# Nanobody substitutions against an HD-GYP domain-containing protein

The target is an HD-GYP domain-containing protein from *Agathobacter rectalis*.

Target sequence: MPLIESLGIESVIVEDPYENYESPNSIVDPAIFDKYVEKVRRLMESHIYHDGKSLKEFEIIANDIVHDINDMPYDVIVDIKESNSDLYEHTVMVTLLSVLVARKLKLDEKRKYNIAVGCLLHDIGLRFIVTRYKNRDFSNANPAELFEYKKHTILGYSALDEESWIAPISMKMVLSHHENMAGTGFPMKQKNKELECRIIQACDAFDSLISGMECKRICVQEAINQIKENNGKLMLHNRLNLMLDKNISILQVI

Starting nanobody, numbered sequentially: EVQLVESGGGLVQPGGSLRLSCAASGFVFQFFDMSWVRQAPGKGLEWIGRINFDGSTYYNPSLKSLVTISRDNSKNTLYLQMNSLRAEDTATYYCARISFGWNRPRYWGQGTTVTVSS

A model of the two together, with the target as the first chain:
Amino acid sequence: MPLIESLGIESVIVEDPYENYESPNSIVDPAIFDKYVEKVRRLMESHIYHDGKSLKEFEIIANDIVHDINDMPYDVIVDIKESNSDLYEHTVMVTLLSVLVARKLKLDEKRKYNIAVGCLLHDIGLRFIVTRYKNRDFSNANPAELFEYKKHTILGYSALDEESWIAPISMKMVLSHHENMAGTGFPMKQKNKELECRIIQACDAFDSLISGMECKRICVQEAINQIKENNGKLMLHNRLNLMLDKNISILQVI
Amino acid sequence: EVQLVESGGGLVQPGGSLRLSCAASGFVFQFFDMSWVRQAPGKGLEWIGRINFDGSTYYNPSLKSLVTISRDNSKNTLYLQMNSLRAEDTATYYCARISFGWNRPRYWGQGTTVTVSS
């Protein structure tokens, strides 16, 4: 069980001896989750009023998240059934989930760090959008509002271009987190092959759908089905594995 | 490194037209907003307008009827079309890359000089 999960390549669905295991609402201790959310909120909001020097402090948060995820038990079960629509809670949840997926796929420390950085910064472009982002429900948005929203990927990329500490793959994650393997995403309608991009695409979609972040909230099973349809057929063939019977793991779609 | 190189300046008669070009390199041109500014001899900088990465344009209201900004992302080139030129349009013309969220452009070209004279 734990060895299969740590390899993160192919696994089989097995009976789980953890049938009485209580999964957390967040991947880490709630106090730690709240602490990360506050750090991200403060850094992002201070960036509006200060030079980009404050963005480099995200290196510390990224390293801390990778450390916390590395310290989790091999056989940890994560059963995420709901999430909040707060932007910074979303940002932290996507980061934690993406780094956990990367750990289960046995990605090295550098790749996990780059994933954390890309995830922490992936929505920074939303701060430059003219439309009413905070409404969080785009189900009735007109085409012009959707077009403005969709700019955030390019705006995020261009805002970060002068940050020399950010790895190219992290920059690609920011640009591409709304692309998909069907080629129907944005901004370029590309099918990214990089595992880092595919991880954030799946994890961002998952949390957005179950939290109602910028869309109508849906149940976990329906969210997984949509991710499989748009992001997962090739990846799903090689990385679709339900690790444990008690939950619908994001790994089923990666 | 970011490089911006303006060209197309020179001597033009009053009432004439001129198109300036700005060749961009060292960055992914299609992802950035771009701007034109000018400086007449002995005067401060005057904003002409900008073109966003999506093609949307915004102009200094006093120049709006006289200028058109365009871009060709396949050639990494920014353009400024100027019409009905007058002596007061004599200036050095600069292109600039705008980073969204900054108060001023951080990257400028060397400029190209336009002289409007009989």
């Amino acid at each position: 069980m734990p060895l299969i999960e740590s390899l993160g390549i192919e696994s089989v669905i097995v009976e789980d001896p953890y049938e009485n295991y209580e999964s957390p609402n967040s991947i880490v201790d709630p106090a730690i989750f709240d602490k990360y959310v506050e750090k991200v909120r403060r850094l992002m909001e201070s960036h509006i009023y200060h030079d980009g020097k404050s963005l480099k402090e995200f290196e510390i948060i990224a390293n801390d998240i990778v450390h916390d995820i590395n310290d989790m038990p091999y056989d940890v079960i994560v059963d995420i059934k709901e999430s909040n629509s707060d932007l910074y809670e979303h940002t932290v949840m996507v980061t934690l989930l993406s780094v956990l997926v990367a750990r289960k796929l046995k990605l090295d420390e550098k790749r996990k760090y780059n994933i954390a950085v890309g995830c922490l910064l992936h929505d920074i472009g939303l701060r430059f959008i003219v439309t009413r982002y905070k409404n969080r429900d785009f189900s009735n948005a007109n085409p012009a509002e959707l077009f403005e929203y969709k700019k955030h990927t390019i705006l995020g990329y261009s805002a970060l271009d002068e940050e020399s500490w950010i790895a190219p793959i992290s920059m690609k994650m920011v640009l591409s987190h709304h692309e998909n393997m069907a080629g129907t995403g944005f901004p370029m309608k590309q099918k990214n092959k990089e595992l880092e991009c595919r991880i954030i695409q799946a994890c961002d979609a998952f949390d957005s759908l179950i939290s109602g972040m910028e869309c109508k909230r849906i149940c976990v099973q329906e969210a997984i089905n949509q991710i499989k349809e748009n992001n997962g057929k090739l990846m799903l063939h090689n990385r679709l594995n339900l690790m444990l019977d008690k939950n619908i793991s994001i790994l089923q779609v990666i | 490194e970011v490089q911006l190189v303006e060209s197309g300046g020179g001597l033009v008669q009053p009432g004439g037209s001129l198109r300036l070009s700005c060749a961009a390199s060292g960055f992914v041109f299609q992802f950035f907003d771009m701007s034109w500014v000018r400086q007449a001899p002995g005067k401060g900088l005057e904003w002409i307008g900008r073109i966003n990465f999506d093609g949307s344009t915004y102009y200094n209201p006093s120049l709006k009827s006289l200028v058109t900004i365009s871009r060709d992302n396949s050639k990494n080139t920014l353009y400024l079309q100027m019409n009905s030129l007058r002596a007061e349009d004599t200036a050095t013309y600069y292109c600039a890359r705008i980073s969204f969220g900054w108060n001023r452009p951080r990257y400028w070209g060397q400029g190209t000089t336009v002289t409007v004279s009989s």

All structures here are computed, so every effect on binding is a prediction rather than a measurement.

## 1. Gly101→Trp

The sequence containing Gly101→Trp is predicted to bind the target more tightly than the start. Gly101, in the binder's CDR3, only grazes target Phe128. The indole lies against target His47, Phe128 and Ala159, and the new residue hydrogen-bonds to the Ala159 backbone, so it probably fills space that glycine leaves empty.

Nearby, target Ser158 gains a hydrogen bond with the backbone of binder Phe31 and packing from binder Phe100, while the hydrogen bond to target Glu162 passes from binder Ser99 to Tyr107. This mutant becomes the running best.

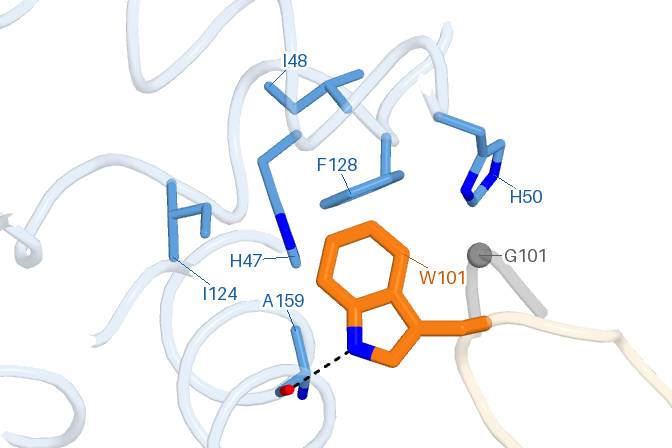
Gly101→Trp, with the old residue in gray, the new side chain in orange and target residues, including His47, Phe128 and Ala159, in blue. Throughout, dashed lines are the polar contacts of just the one model drawn; the text follows the consensus of the predictions, so the two can differ.

## 2. Arg97→Trp

The Arg97→Trp mutant is modelled as a far worse binder than the running best. Arg97, in CDR3, forms salt bridges with target Asp161 and Glu162; with tryptophan there, the nanobody cannot be placed reliably. The likely cost is the loss of a positive charge facing an acidic patch.

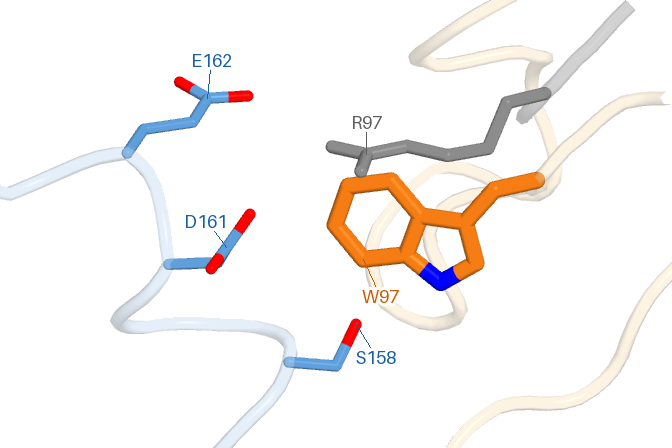
Arg97→Trp beside target Ser158, Asp161 and Glu162.

## 3. Phe53→Leu

The prediction for Phe53→Leu is a large setback. In CDR2, Phe53 rests on Lys151, Ile154 and Leu155 of a target helix. The mutant's position is too uncertain to read contacts from, but hydrophobicity alone seems insufficient: leucine may cover this surface less well than a broad, flat ring.

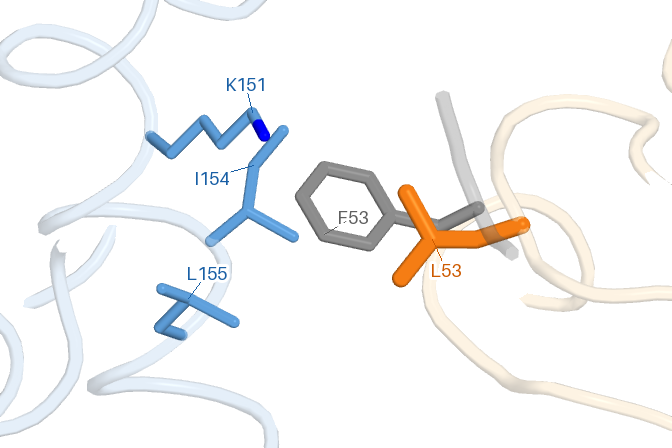
Phe53→Leu with target Lys151, Ile154 and Leu155.

## 4. Arg97→Tyr

The Arg97→Tyr mutant's computed binding falls far short of the running best. No dependable complex emerges. Tyrosine can donate a hydrogen bond but cannot replace arginine's salt bridges to target Asp161 and Glu162, which again points to charge, although a rigid ring may also fit poorly.

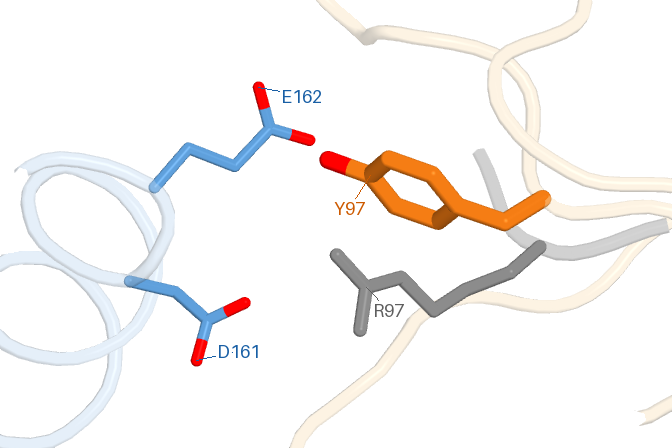
Arg97→Tyr, laid onto the earlier design's pose, near target Asp161 and Glu162.

## 5. Phe32→His

Phe32→His is a large loss for predicted binding. This CDR1 phenylalanine sits against target Ser158 and Asp161, whereas the mutant has no well-defined binding mode. Polar as those neighbours are, the smaller, more polar imidazole is apparently a poor substitute for phenyl packing.

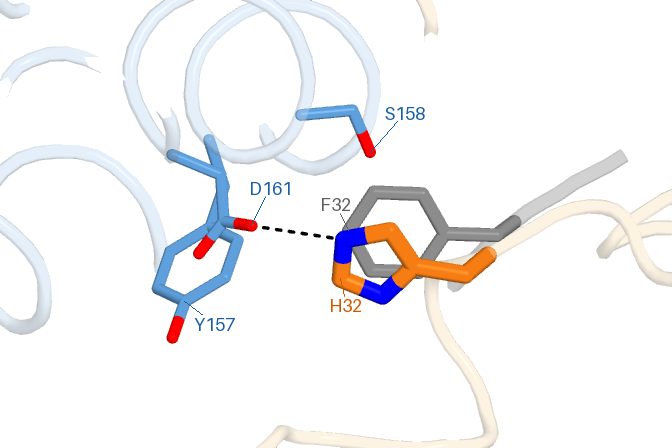
Phe32→His alongside target Tyr157, Ser158 and Asp161.

## 6. Gln30→Val

The sequence containing Gln30→Val is expected to bind much more loosely than the running best. Gln30, in CDR1, touches Met188 in a target loop, and the valine mutant cannot be positioned with confidence. That contact hardly explains so large an effect; a β-branched residue might disturb the shape of CDR1.

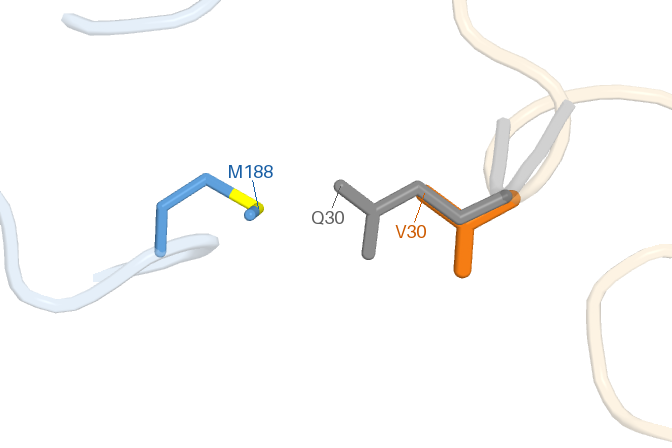
Gln30→Val next to target Met188.

## 7. Phe53→Glu

Against this target, the Phe53→Glu mutant is a far worse predicted binder than the running best. It gives up the ring that covers target Lys151, Ile154 and Leu155, and its own contacts are unresolved. Any attraction to Lys151 is presumably outweighed by lost packing and the cost of putting a carboxylate against aliphatic side chains.

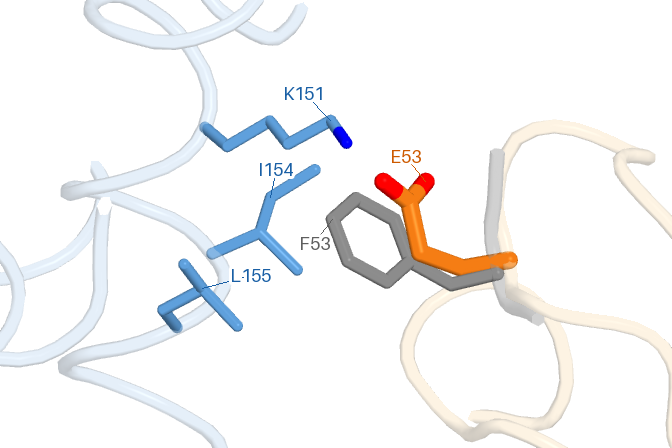
Phe53→Glu, superposed on the earlier design's pose, with target Lys151, Ile154 and Leu155.

## 8. Trp101→Ile

For Trp101→Ile, the computed result is a major setback. Tryptophan spans target His47, Phe128 and Ala159, while isoleucine yields no trustworthy arrangement. A short, branched side chain probably lacks the reach, and it has no hydrogen-bond donor to offer the Ala159 backbone.

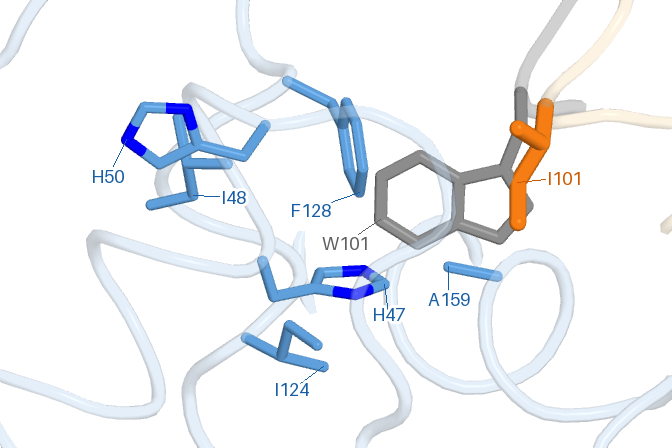
Trp101→Ile among target residues including His47, Phe128 and Ala159.

## 9. Trp101→Asn

In modelled binding, the Trp101→Asn mutant badly underperforms the running best. Its placement is also uncertain. Asparagine could in principle keep the hydrogen bond to target Ala159, so the indole's broad contact with target His47 and Phe128 seems to matter. Trp101 stays.

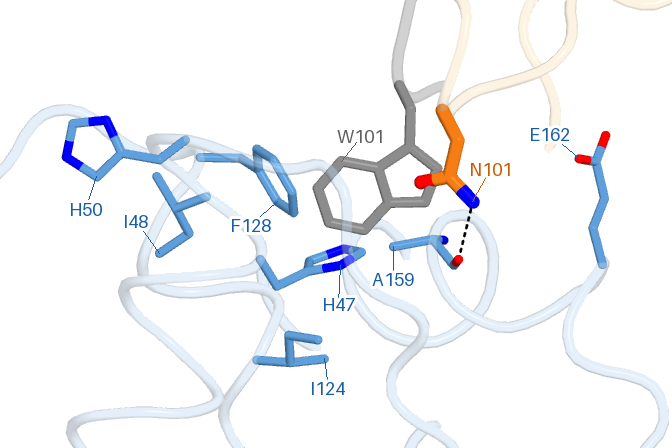
Trp101→Asn with target residues including His47, Phe128, Ala159 and Glu162.

## 10. Asp54→Lys

Asp54→Lys is predicted to be a heavy loss for binding. Asp54, in CDR2, contacts target Phe147 and forms a salt bridge with target Lys151. The mutant gives no reliable geometry, but reversing the charge would plausibly turn that attraction into repulsion.

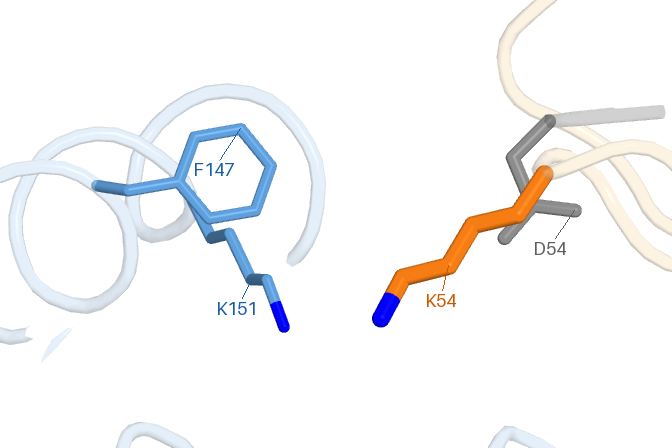
Asp54→Lys near target Phe147 and Lys151.

## 11. Trp102→Thr

The sequence containing Trp102→Thr is computed to bind more tightly than the running best. Trp102, in CDR3, merely brushes target His50, and threonine makes no persistent contact. Elsewhere, binder Trp101 picks up target Ile48 and binder Arg106 forms a salt bridge with target Glu162, while binder Asp54 loses touch with target Phe147.

Removing a bulky, little-used side chain may let the loop settle more favorably. Thr102 joins Trp101 in the running best.

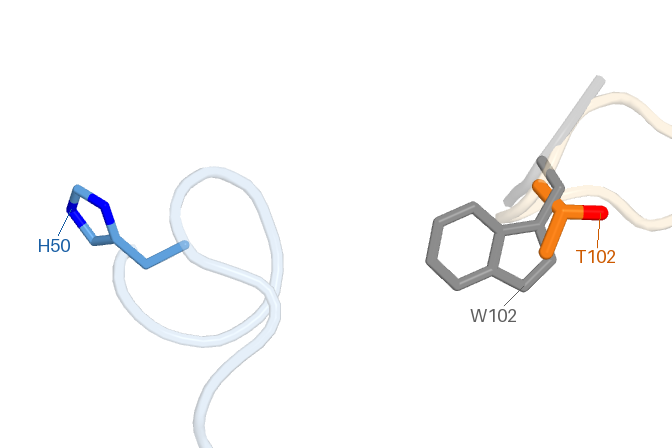
Trp102→Thr beside target His50.

## 12. Phe100→Val

The Phe100→Val mutant is a far better predicted binder than the running best. At this CDR3 position, valine keeps the ring's contacts with target Phe128, Ser158 and Ala159 but no longer reaches Leu155.

Binder Asp54 regains target Phe147, binder Ser99 recovers its hydrogen bond to target Glu162, and binder Trp101 trades target Ile48 for Leu55. Binder Arg97 loses its bridge to Glu162. The smaller residue may allow its neighbours to seat better, and Val100 is carried forward.

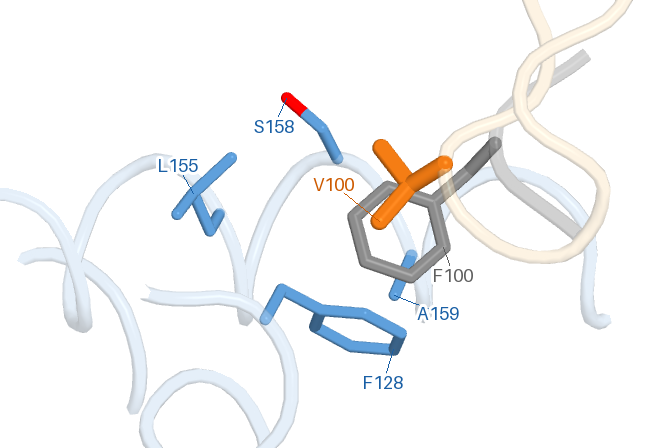
Phe100→Val with target Phe128, Leu155, Ser158 and Ala159.

## 13. Phe53→Tyr

Phe53→Tyr amounts to a predicted setback. Tyrosine keeps the contact with target Ile154 but loses those with Lys151 and Leu155. Accommodating the hydroxyl probably shifts the ring off part of the helix.

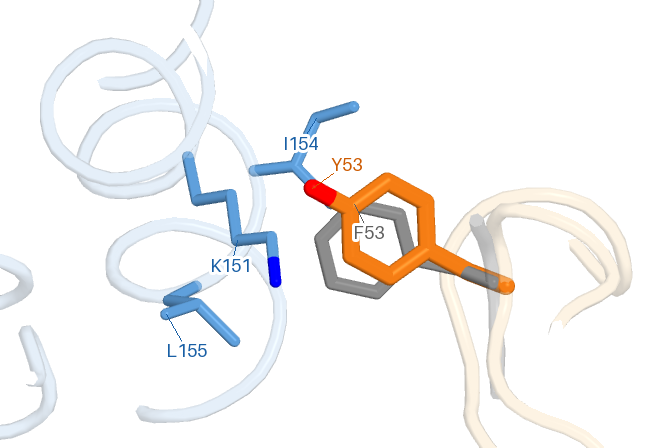
Phe53→Tyr alongside target Lys151, Ile154 and Leu155.

## 14. Phe32→Tyr

The Phe32→Tyr mutant's expected binding trails the running best. Phe32 now lies against target Tyr157, Ser158 and Asp161; tyrosine adds a hydrogen bond to Asp161 but loses Tyr157. At target Glu162, binder Tyr107 gains packing and a hydrogen bond as binder Ser99 loses its own bond. The new interactions apparently do not repay what is given up.

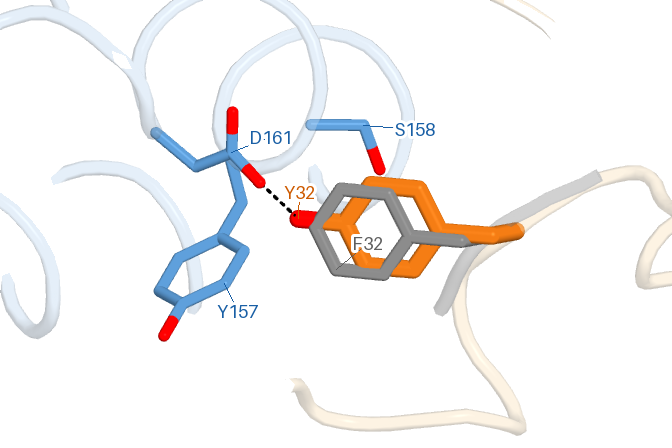
Phe32→Tyr near target Tyr157, Ser158 and Asp161.

## 15. Arg106→Lys

Arg106→Lys is roughly neutral for predicted binding. Lysine preserves this CDR3 position's salt bridge with target Glu162, although binder Asp54 loses contact with target Phe147. Either positive side chain seems to serve, and the running best keeps arginine.

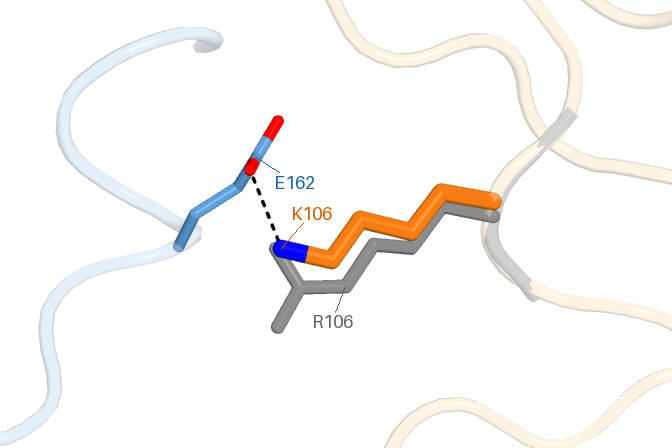
Arg106→Lys next to target Glu162.

## The final design and what the target wants

The best design overall carries Gly101→Trp, Trp102→Thr and Phe100→Val. It is predicted to bind far better than the start, with a confidently modelled interface.

Final sequence: EVQLVESGGGLVQPGGSLRLSCAASGFVFQFFDMSWVRQAPGKGLEWIGRINFDGSTYYNPSLKSLVTISRDNSKNTLYLQMNSLRAEDTATYYCARISVWTNRPRYWGQGTTVTVSS

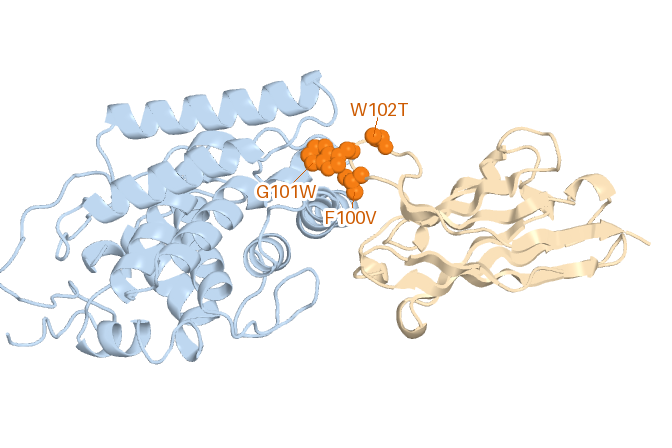
The final complex, with the target in pale blue, the binder in pale orange and the substituted side chains Val100, Trp101 and Thr102 as orange spheres.

The predictions favor aromatic packing on a largely helical surface. Binder Trp101 covers target His47, Leu55, Ile124, Arg127, Phe128 and Ala159 and hydrogen-bonds to the Ala159 backbone. It does best with smaller neighbours, valine at 100 and threonine at 102. Phenylalanine is preferred at binder positions 32 and 53. Binder Phe31 contacts target Ile154, Tyr157, Leu175 and Met188, though no mutant tests it.

They also favor complementary charges: binder Asp54 opposite target Lys151, binder Arg97 opposite target Asp161, and arginine or lysine at 106 opposite target Glu162, which also hydrogen-bonds to binder Ser99.

On the binder, the models argue against shrinking Trp101, reversing the charge at 54, putting aromatics at 97 or valine at 30, and making Phe32 or Phe53 smaller or more polar, even by adding a hydroxyl.